Engineer: The target is the sugar 3,4-ketoisomerase QdtA cupin domain-containing protein from Cyanobacteriota.

Target sequence: MMPQKTHPFSLDSTYVVLGEDGTAIPVPVSSTFFDDLGRQFGSFQGKRLVSHFTFDQDWDTWEMHPAGEEFVCLLSGQVDVVLEHDGAEHRVHLNSSGAYVLVPRSTWHTARVYAPSAMLFITPGEGTQHRPV

Starting minibinder: MTAKEFFKAGIPFSSHLFAPVLKHRLEEMTAGEVEDQLRFYRRLQEENEADRESPEADRQDYKAMIQVALKVIAARKAALQ

The predicted pose of the binder on its target:
């Protein structure tokens, strides 16, 4: 008997929560998504979110993730991922499908978007902070 | 719910979740209700810009809410074509 999780999903509508125990749990994106995640996973300690977003302009915010490293992968388009280190900006150019950067723990980062872009993220979300560009 | 409360609810996961979650909420509303929300977001933005003590983060949040609402309105208009 095939497990229920073996039918196809799409990151356009359903993200995945990865647990420390090796579990992978699909979570539909919905109007109640934040409530659903809070109910199922609490503080998100030890969890990572597999998500997908599209962008057609530069990000308005910097982010940092104190709980671990973030996997940031380009699926299509063209961006610079901009990392802040010791008050200076370091740019990582992504211009091909599958190009990715590993954002270090507690590192402020944002993006410059040069074409409509689709990006895949694996985010250790606990304690995430953001601030305006 | 204010933009600040909405972004705060998403912070333990990813700040990029704001737009798709708000989009789903607005898509559950009628076209008239979305227009009402857009007017409300614009009023909040105006009040925020008039308040010298409002943080810049709040200003960016209201801008983001307006953009999501405009995209939902535009998508519905295109779907009627």
């Amino acid at each position: 008997m095939m497990p229920q999780k073996t039918h196809p999903f799409s990151l356009d509508s359903t993200y995945v929560v990865l647990g420390e125990d090796g579990t992978a749990i699909p979570v539909p994106v919905s109007s109640t998504f934040f409530d659903d995640l809070g109910r199922q996973f609490g503080s998100f300690q030890g969890k990572r979110l597999v998500s997908h977003f599209t962008f057609d302009q530069d990000w308005d915010t910097w982010e940092m993730h104190p709980a671990g490293e973030e996997f940031v992968c380009l699926l299509s388009g063209q961006v610079d991922v901009v990392l802040e280190h010791d008050g200076a900006e370091h740019r990582v150019h992504l211009n091909s499908s599958g190009a990715y950067v590993l954002v270090p723990r507690s590192t402020w980062h944002t993006a410059r978007v040069y074409a409509p872009s689709a990006m895949l993220f694996i985010t250790p979300g606990e304690g995430t902070q953001h601030r305006p560009v | 719910m204010t933009a600040k409360e909405f972004f705060k609810a998403g912070i333990p996961f990813s700040s990029h979740l704001f737009a798709p979650v708000l989009k789903h909420r607005l898509e559950e509303m009628t076209a008239g209700e979305v227009e009402d929300q857009l007017r409300f977001y614009r009023r909040l933005q105006e009040e925020n810009e008039a308040d010298r003590e409002s943080p810049e983060a709040d200003r960016q949040d209201y801008k983001a809410m307006i953009q999501v609402a405009l995209k939902v309105i535009a998508a519905r208009k295109a779907a009627l074509q």

Analyst: Every structure and binding effect here is inferred by computation rather than measured.

Engineer: The first trial is I11W+H24T. Binder I11 has no steady target contact, while H24, in helix 2, rests against target V29, S30 and S31. Is the variant predicted to bind more strongly or more weakly than the start?

Analyst: Far more weakly, with no reliable bound arrangement. Tryptophan may crowd the interface, or threonine may cover that loop poorly; the pair doesn't separate these explanations.

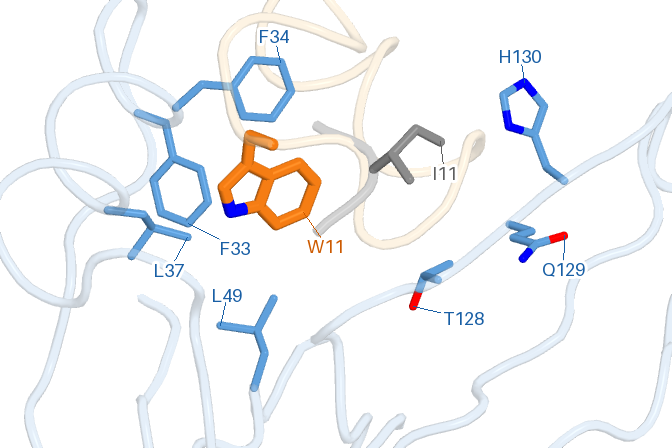
I11W is overlaid on the earlier pose, with the old side chain gray, the new one orange, and target residues including F34, L37 and H130 blue. These views use one predicted model apiece and draw its polar contacts as dashes; the text follows the consensus of the predictions, so the two can differ.

Engineer: Binder L17 nestles among target Y15, F33, F34, L49 and F53, and binder F18 grazes F34. Should I prioritize L17K+F18Q?

Analyst: No, predicted binding falls sharply, and no convincing complex forms. Burying lysine's charge in that hydrophobic patch is a likely cause, though F18Q may contribute.

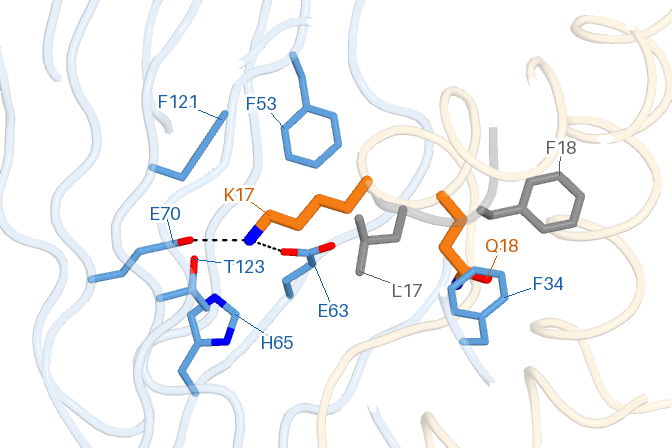
L17K+F18Q is shown with target residues including F34, F53 and E63.

Engineer: Binder S14 brushes target E63, and binder D61 has no steady partner. Does S14V+D61Q lose affinity?

Analyst: Yes, the predicted loss is large, leaving the binder's placement uncertain. Those sparse contacts don't explain it, although branched valine might distort the loop before helix 2.

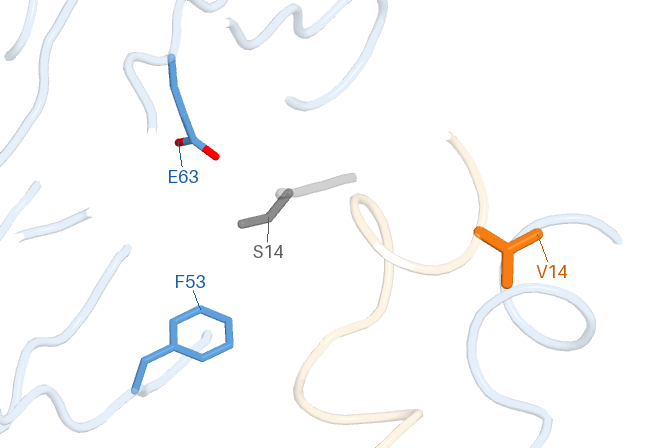
S14V is overlaid on the earlier pose beside target F53 and E63.

Engineer: H24Y+E28L changes the binder histidine lying against target V29, S30 and S31, and the glutamate that hydrogen-bonds to S31. Tell me whether it gains or loses affinity.

Analyst: It is predicted to lose heavily, with no dependable docking. Leucine's side chain cannot keep that hydrogen bond, and tyrosine may be too bulky.

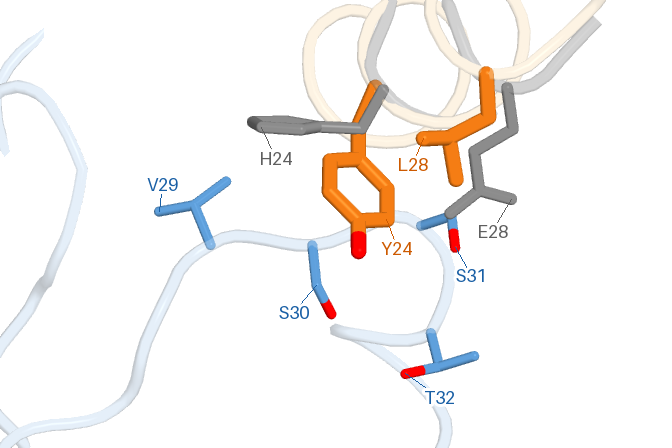
H24Y+E28L is overlaid on the earlier pose beside target V29 through T32.

Engineer: Binder G10 makes no lasting contact, and S14 only skims target E63. Is G10L+S14M a stronger binder or a weaker one?

Analyst: A much weaker one in the prediction, without a trustworthy pose. Both mutations enlarge small residues, so space may be tight, but the contacts don't settle it.

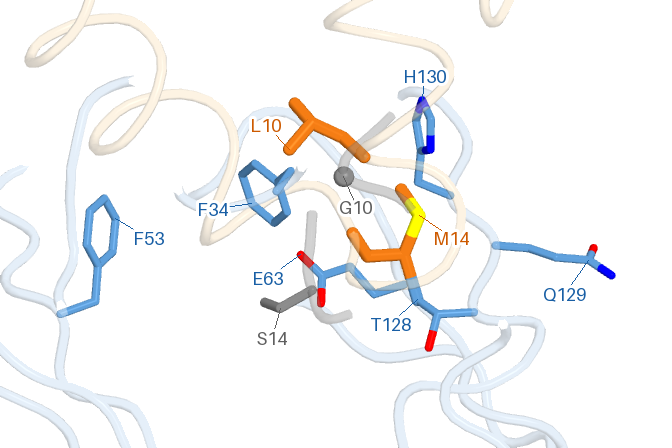
G10L+S14M is shown with target residues including F34, E63 and H130.

Engineer: Binder A9 lightly touches target F34, and binder Q60 grazes target D60 and P132. Does A9N+Q60D deserve priority?

Analyst: Not particularly; predicted binding is about the same. Neither new residue holds a steady contact, suggesting those light touches matter little.

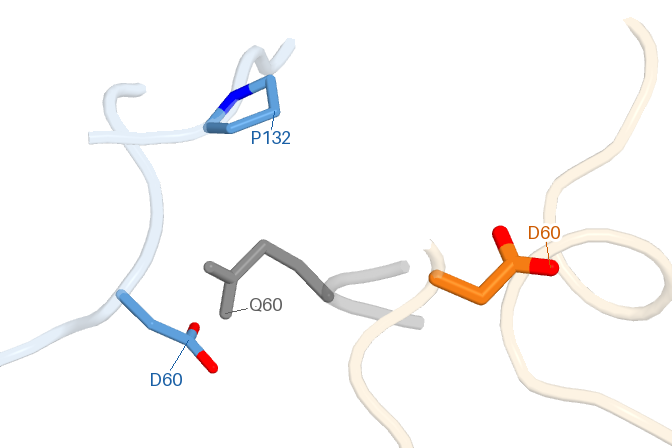
Binder Q60D is shown with target D60 and P132.

Engineer: Binder F7 leans on target H130, and binder H16 sits against target F53, F55 and W59. Does F7K+H16P lose affinity?

Analyst: Yes, computed affinity drops steeply, and no clear binding mode emerges. Proline removes the aromatic ring and may disturb helix 2, though losing F7 could also hurt. The start remains the best design so far.

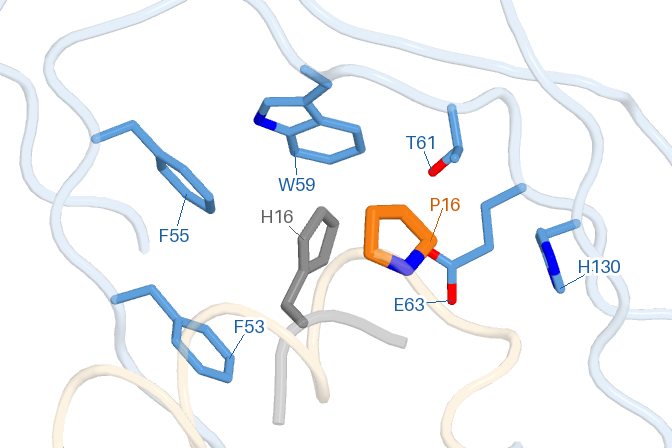
H16P is shown with target residues including F53, F55 and W59.

Engineer: Binder P12 barely reaches target S43, F44, G125 and E126, while binder H24 covers target V29 through S31. Does P12Q+H24L gain or lose affinity?

Analyst: It gains predicted affinity and becomes the best design so far. Binder Q12 hydrogen-bonds through its backbone to target T128, and L24 keeps the histidine's partners. Binder R25 gains a salt bridge to target D35, and binder A57 and D61 engage target H130, though a few packing contacts disappear. Replacing proline frees a backbone NH, which may help, but neither mutation is tested alone.

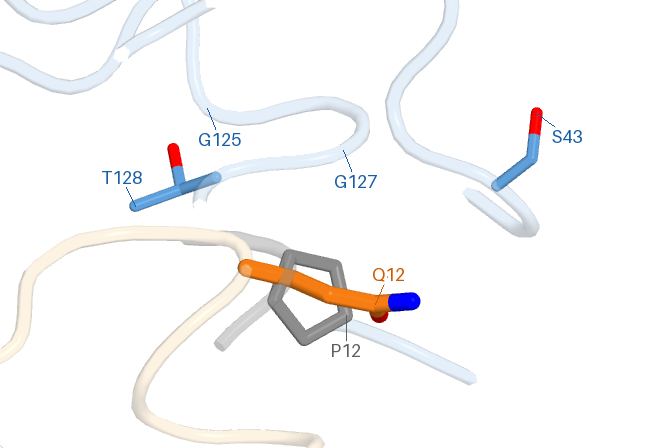
P12Q is shown with target S43, G125, G127 and T128.

Engineer: On that new design, binder F18 only brushes target F34. Does F18V make a stronger binder or a weaker one?

Analyst: Neither; it is predicted to bind equivalently and isn't kept. Valine also brushes F34, so the ring seems dispensable, although binder Q12 loses its bond to target T128.

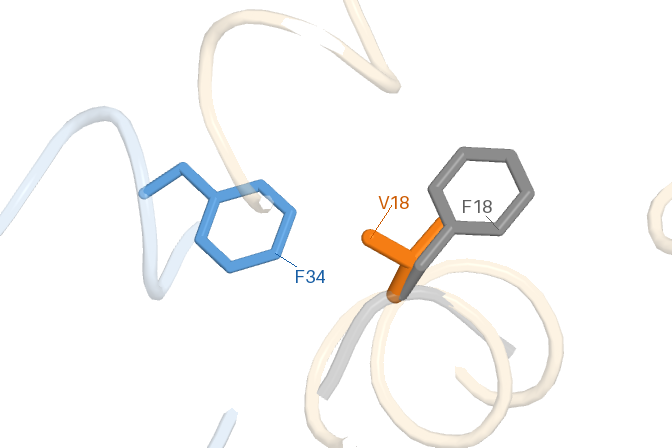
F18V is shown with target F34.

Engineer: Binder L17 now contacts target Y15, F33, F34 and F53. Should I prioritize L17I?

Analyst: There's no particular reason to; expected binding hardly moves, so leucine stays. Isoleucine reaches the same residues, suggesting the patch accepts either hydrophobic shape.

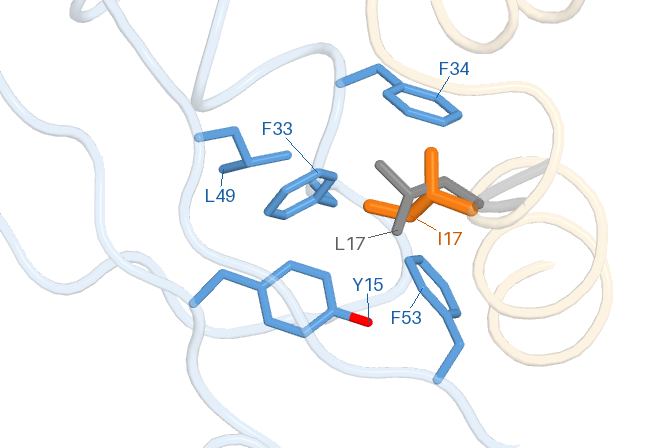
L17I is shown with target Y15, F33, F34, L49 and F53.

Engineer: Binder R25 lies against target S31, hydrogen-bonds to its backbone and pairs with target D35. Does R25P cost affinity?

Analyst: Yes, a great deal by prediction, and the binder has no reliable placement. Proline cannot supply arginine's polar interactions and probably disrupts helix 2.

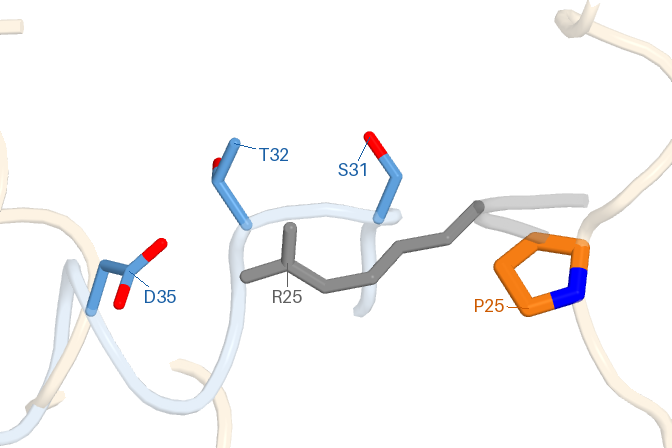
R25P is overlaid on the earlier pose beside target S31, T32 and D35.

Engineer: Binder M65, in helix 4, has no steady target contact. Tell me whether M65N gains or loses affinity.

Analyst: It makes a large predicted gain and is carried forward. N65 presses against target H130 and hydrogen-bonds to it, so a short amide appears to suit that polar ring. New hydrogen bonds also join binder F13, S14 and S15 to target H130, E63 and T61, respectively. Meanwhile, binder I11 leaves target H130, and binder R25 leaves target S31.

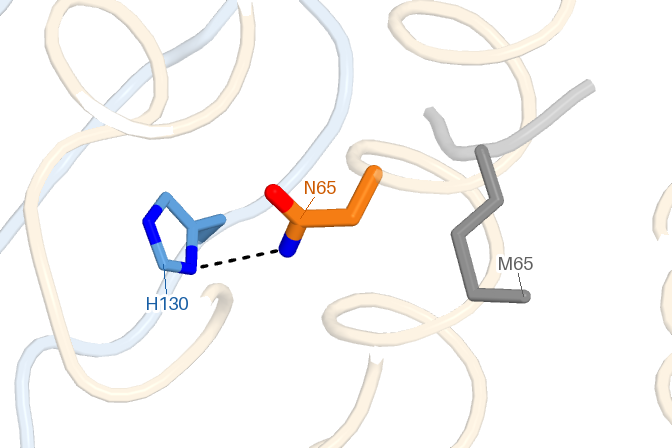
M65N is shown beside target H130, with the old binder overlaid on the new pose.

Engineer: Binder F6 rests on target F34, and binder E28 hydrogen-bonds to target S31. Is F6V+E28D stronger or weaker than the best design so far?

Analyst: Weaker, as modelled. Both shorter side chains barely reach their partners, and binder Q12 loses its backbone bond to target T128. Binder A9 and R25 pick up contacts with target F34 and S31, apparently too little to offset the lost reach.

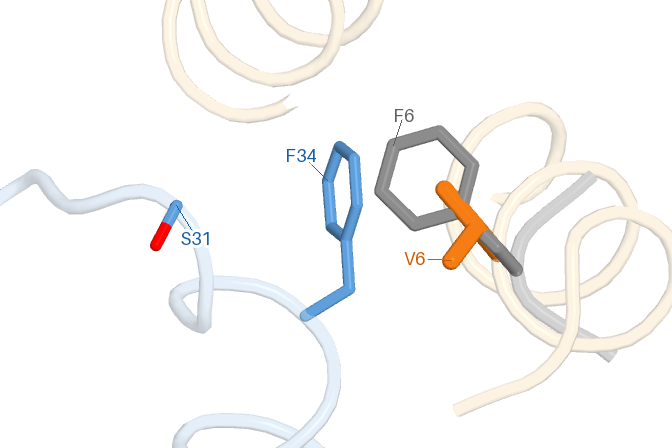
F6V is shown with target S31 and F34.

Engineer: Neither binder P20, in helix 2, nor D36, in helix 3, steadily touches the target. Is P20K+D36E worth prioritizing?

Analyst: Yes, predicted binding rises, and both mutations are kept. K20 lies across target V29 and F53 and hydrogen-bonds to target Y15 and the D12 backbone. Binder K71 gains a bond to target Q57, while binder S14 loses its bond to target E63. E36 has no steady contact, so lysine's long stem and polar tip are the likelier cause, though that isn't isolated.

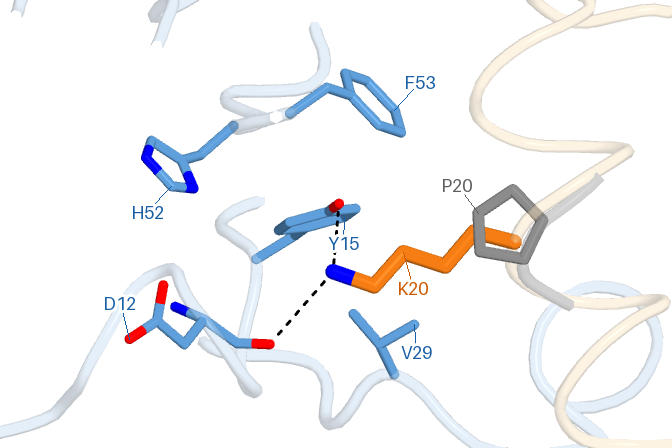
P20K is shown with target D12, Y15, V29, H52 and F53.

Engineer: K20H+N65M replaces that lysine, with its links to target D12, Y15, V29 and F53, and the asparagine on target H130. Does it lose affinity?

Analyst: Yes, the expected loss is large. Of those partners, binder H20 keeps only F53, and M65 lets go of H130. Binder F13 and D61 also lose backbone bonds with H130. New contacts elsewhere don't compensate, and both mutations plausibly contribute.

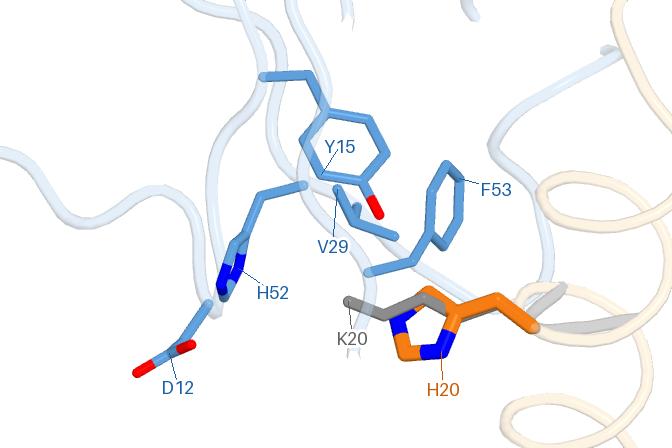
K20H is shown with target D12, Y15, V29, H52 and F53.

Engineer: Binder F6 sits on target F34, and binder K63 on target P132. Does F6Y+K63M gain or lose affinity?

Analyst: Neither; computed affinity is about unchanged, so it isn't adopted. Both contacts persist, probably because tyrosine keeps the ring and methionine resembles lysine's nonpolar stem.

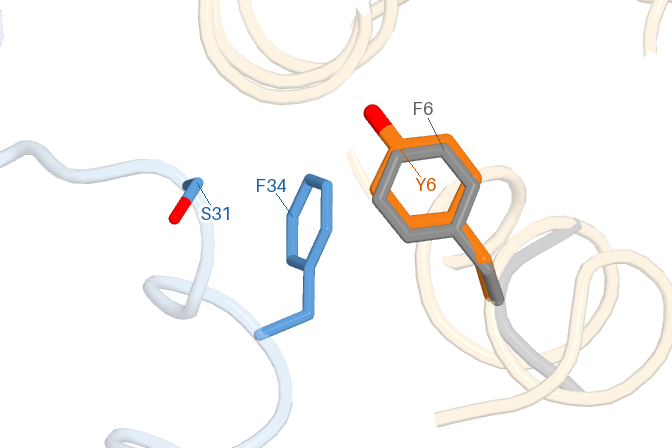
F6Y is shown with target S31 and F34.

Engineer: L17I+K63L changes the binder leucine against target Y15, F33, F34 and F53, and the lysine against target P132. Stronger or weaker?

Analyst: Neither; predicted binding is equivalent, and it isn't carried forward. I17 keeps the phenylalanines but loses Y15, L63 still meets P132, and binder D61 stops packing against target H130. Similar nonpolar surfaces seem sufficient at both mutated positions.

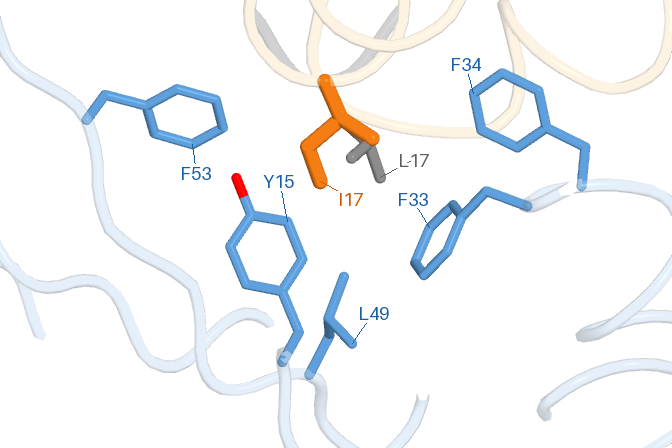
L17I is shown with target residues including Y15, F33, F34 and F53.

Engineer: Which design is best overall?

Analyst: The one carrying P12Q+P20K+H24L+D36E+M65N, predicted to bind far better than the start, with a confidently modelled interface.

Its sequence: MTAKEFFKAGIQFSSHLFAKVLKLRLEEMTAGEVEEQLRFYRRLQEENEADRESPEADRQDYKANIQVALKVIAARKAALQ

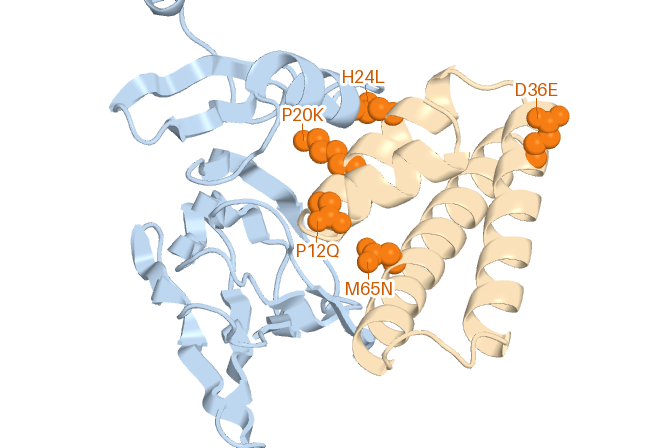
The whole final complex shows the target in pale blue and the binder in pale orange, with side chains that differ from the start as orange spheres.

Engineer: What does this target want from a binder?

Analyst: The predictions favor covering its aromatic surface with binder F13, H16, V21, leucine or isoleucine at 17, and an aromatic ring at 6. Beside that surface, they favor lysine at 20, combining packing with hydrogen bonds, and binder L24 and E28 along the target loop from V29 to S31.

They also favor polar partners for target H130, especially binder N65, supported by D61 and the F13 backbone. Binder Q12 bonds to the backbone of target G127 and T128, and binder S15 to target T61 and E63. Binder position 63 accepts lysine, methionine or leucine against target P132, and position 18 tolerates valine.

Within the binder, the predictions argue against proline at 25. Less certainly, because these mutations come in pairs, they disfavor proline at 16, lysine at 17, added bulk at 10, 11 or 14, histidine at 20, threonine or tyrosine at 24, and shorter side chains at 6 or 28.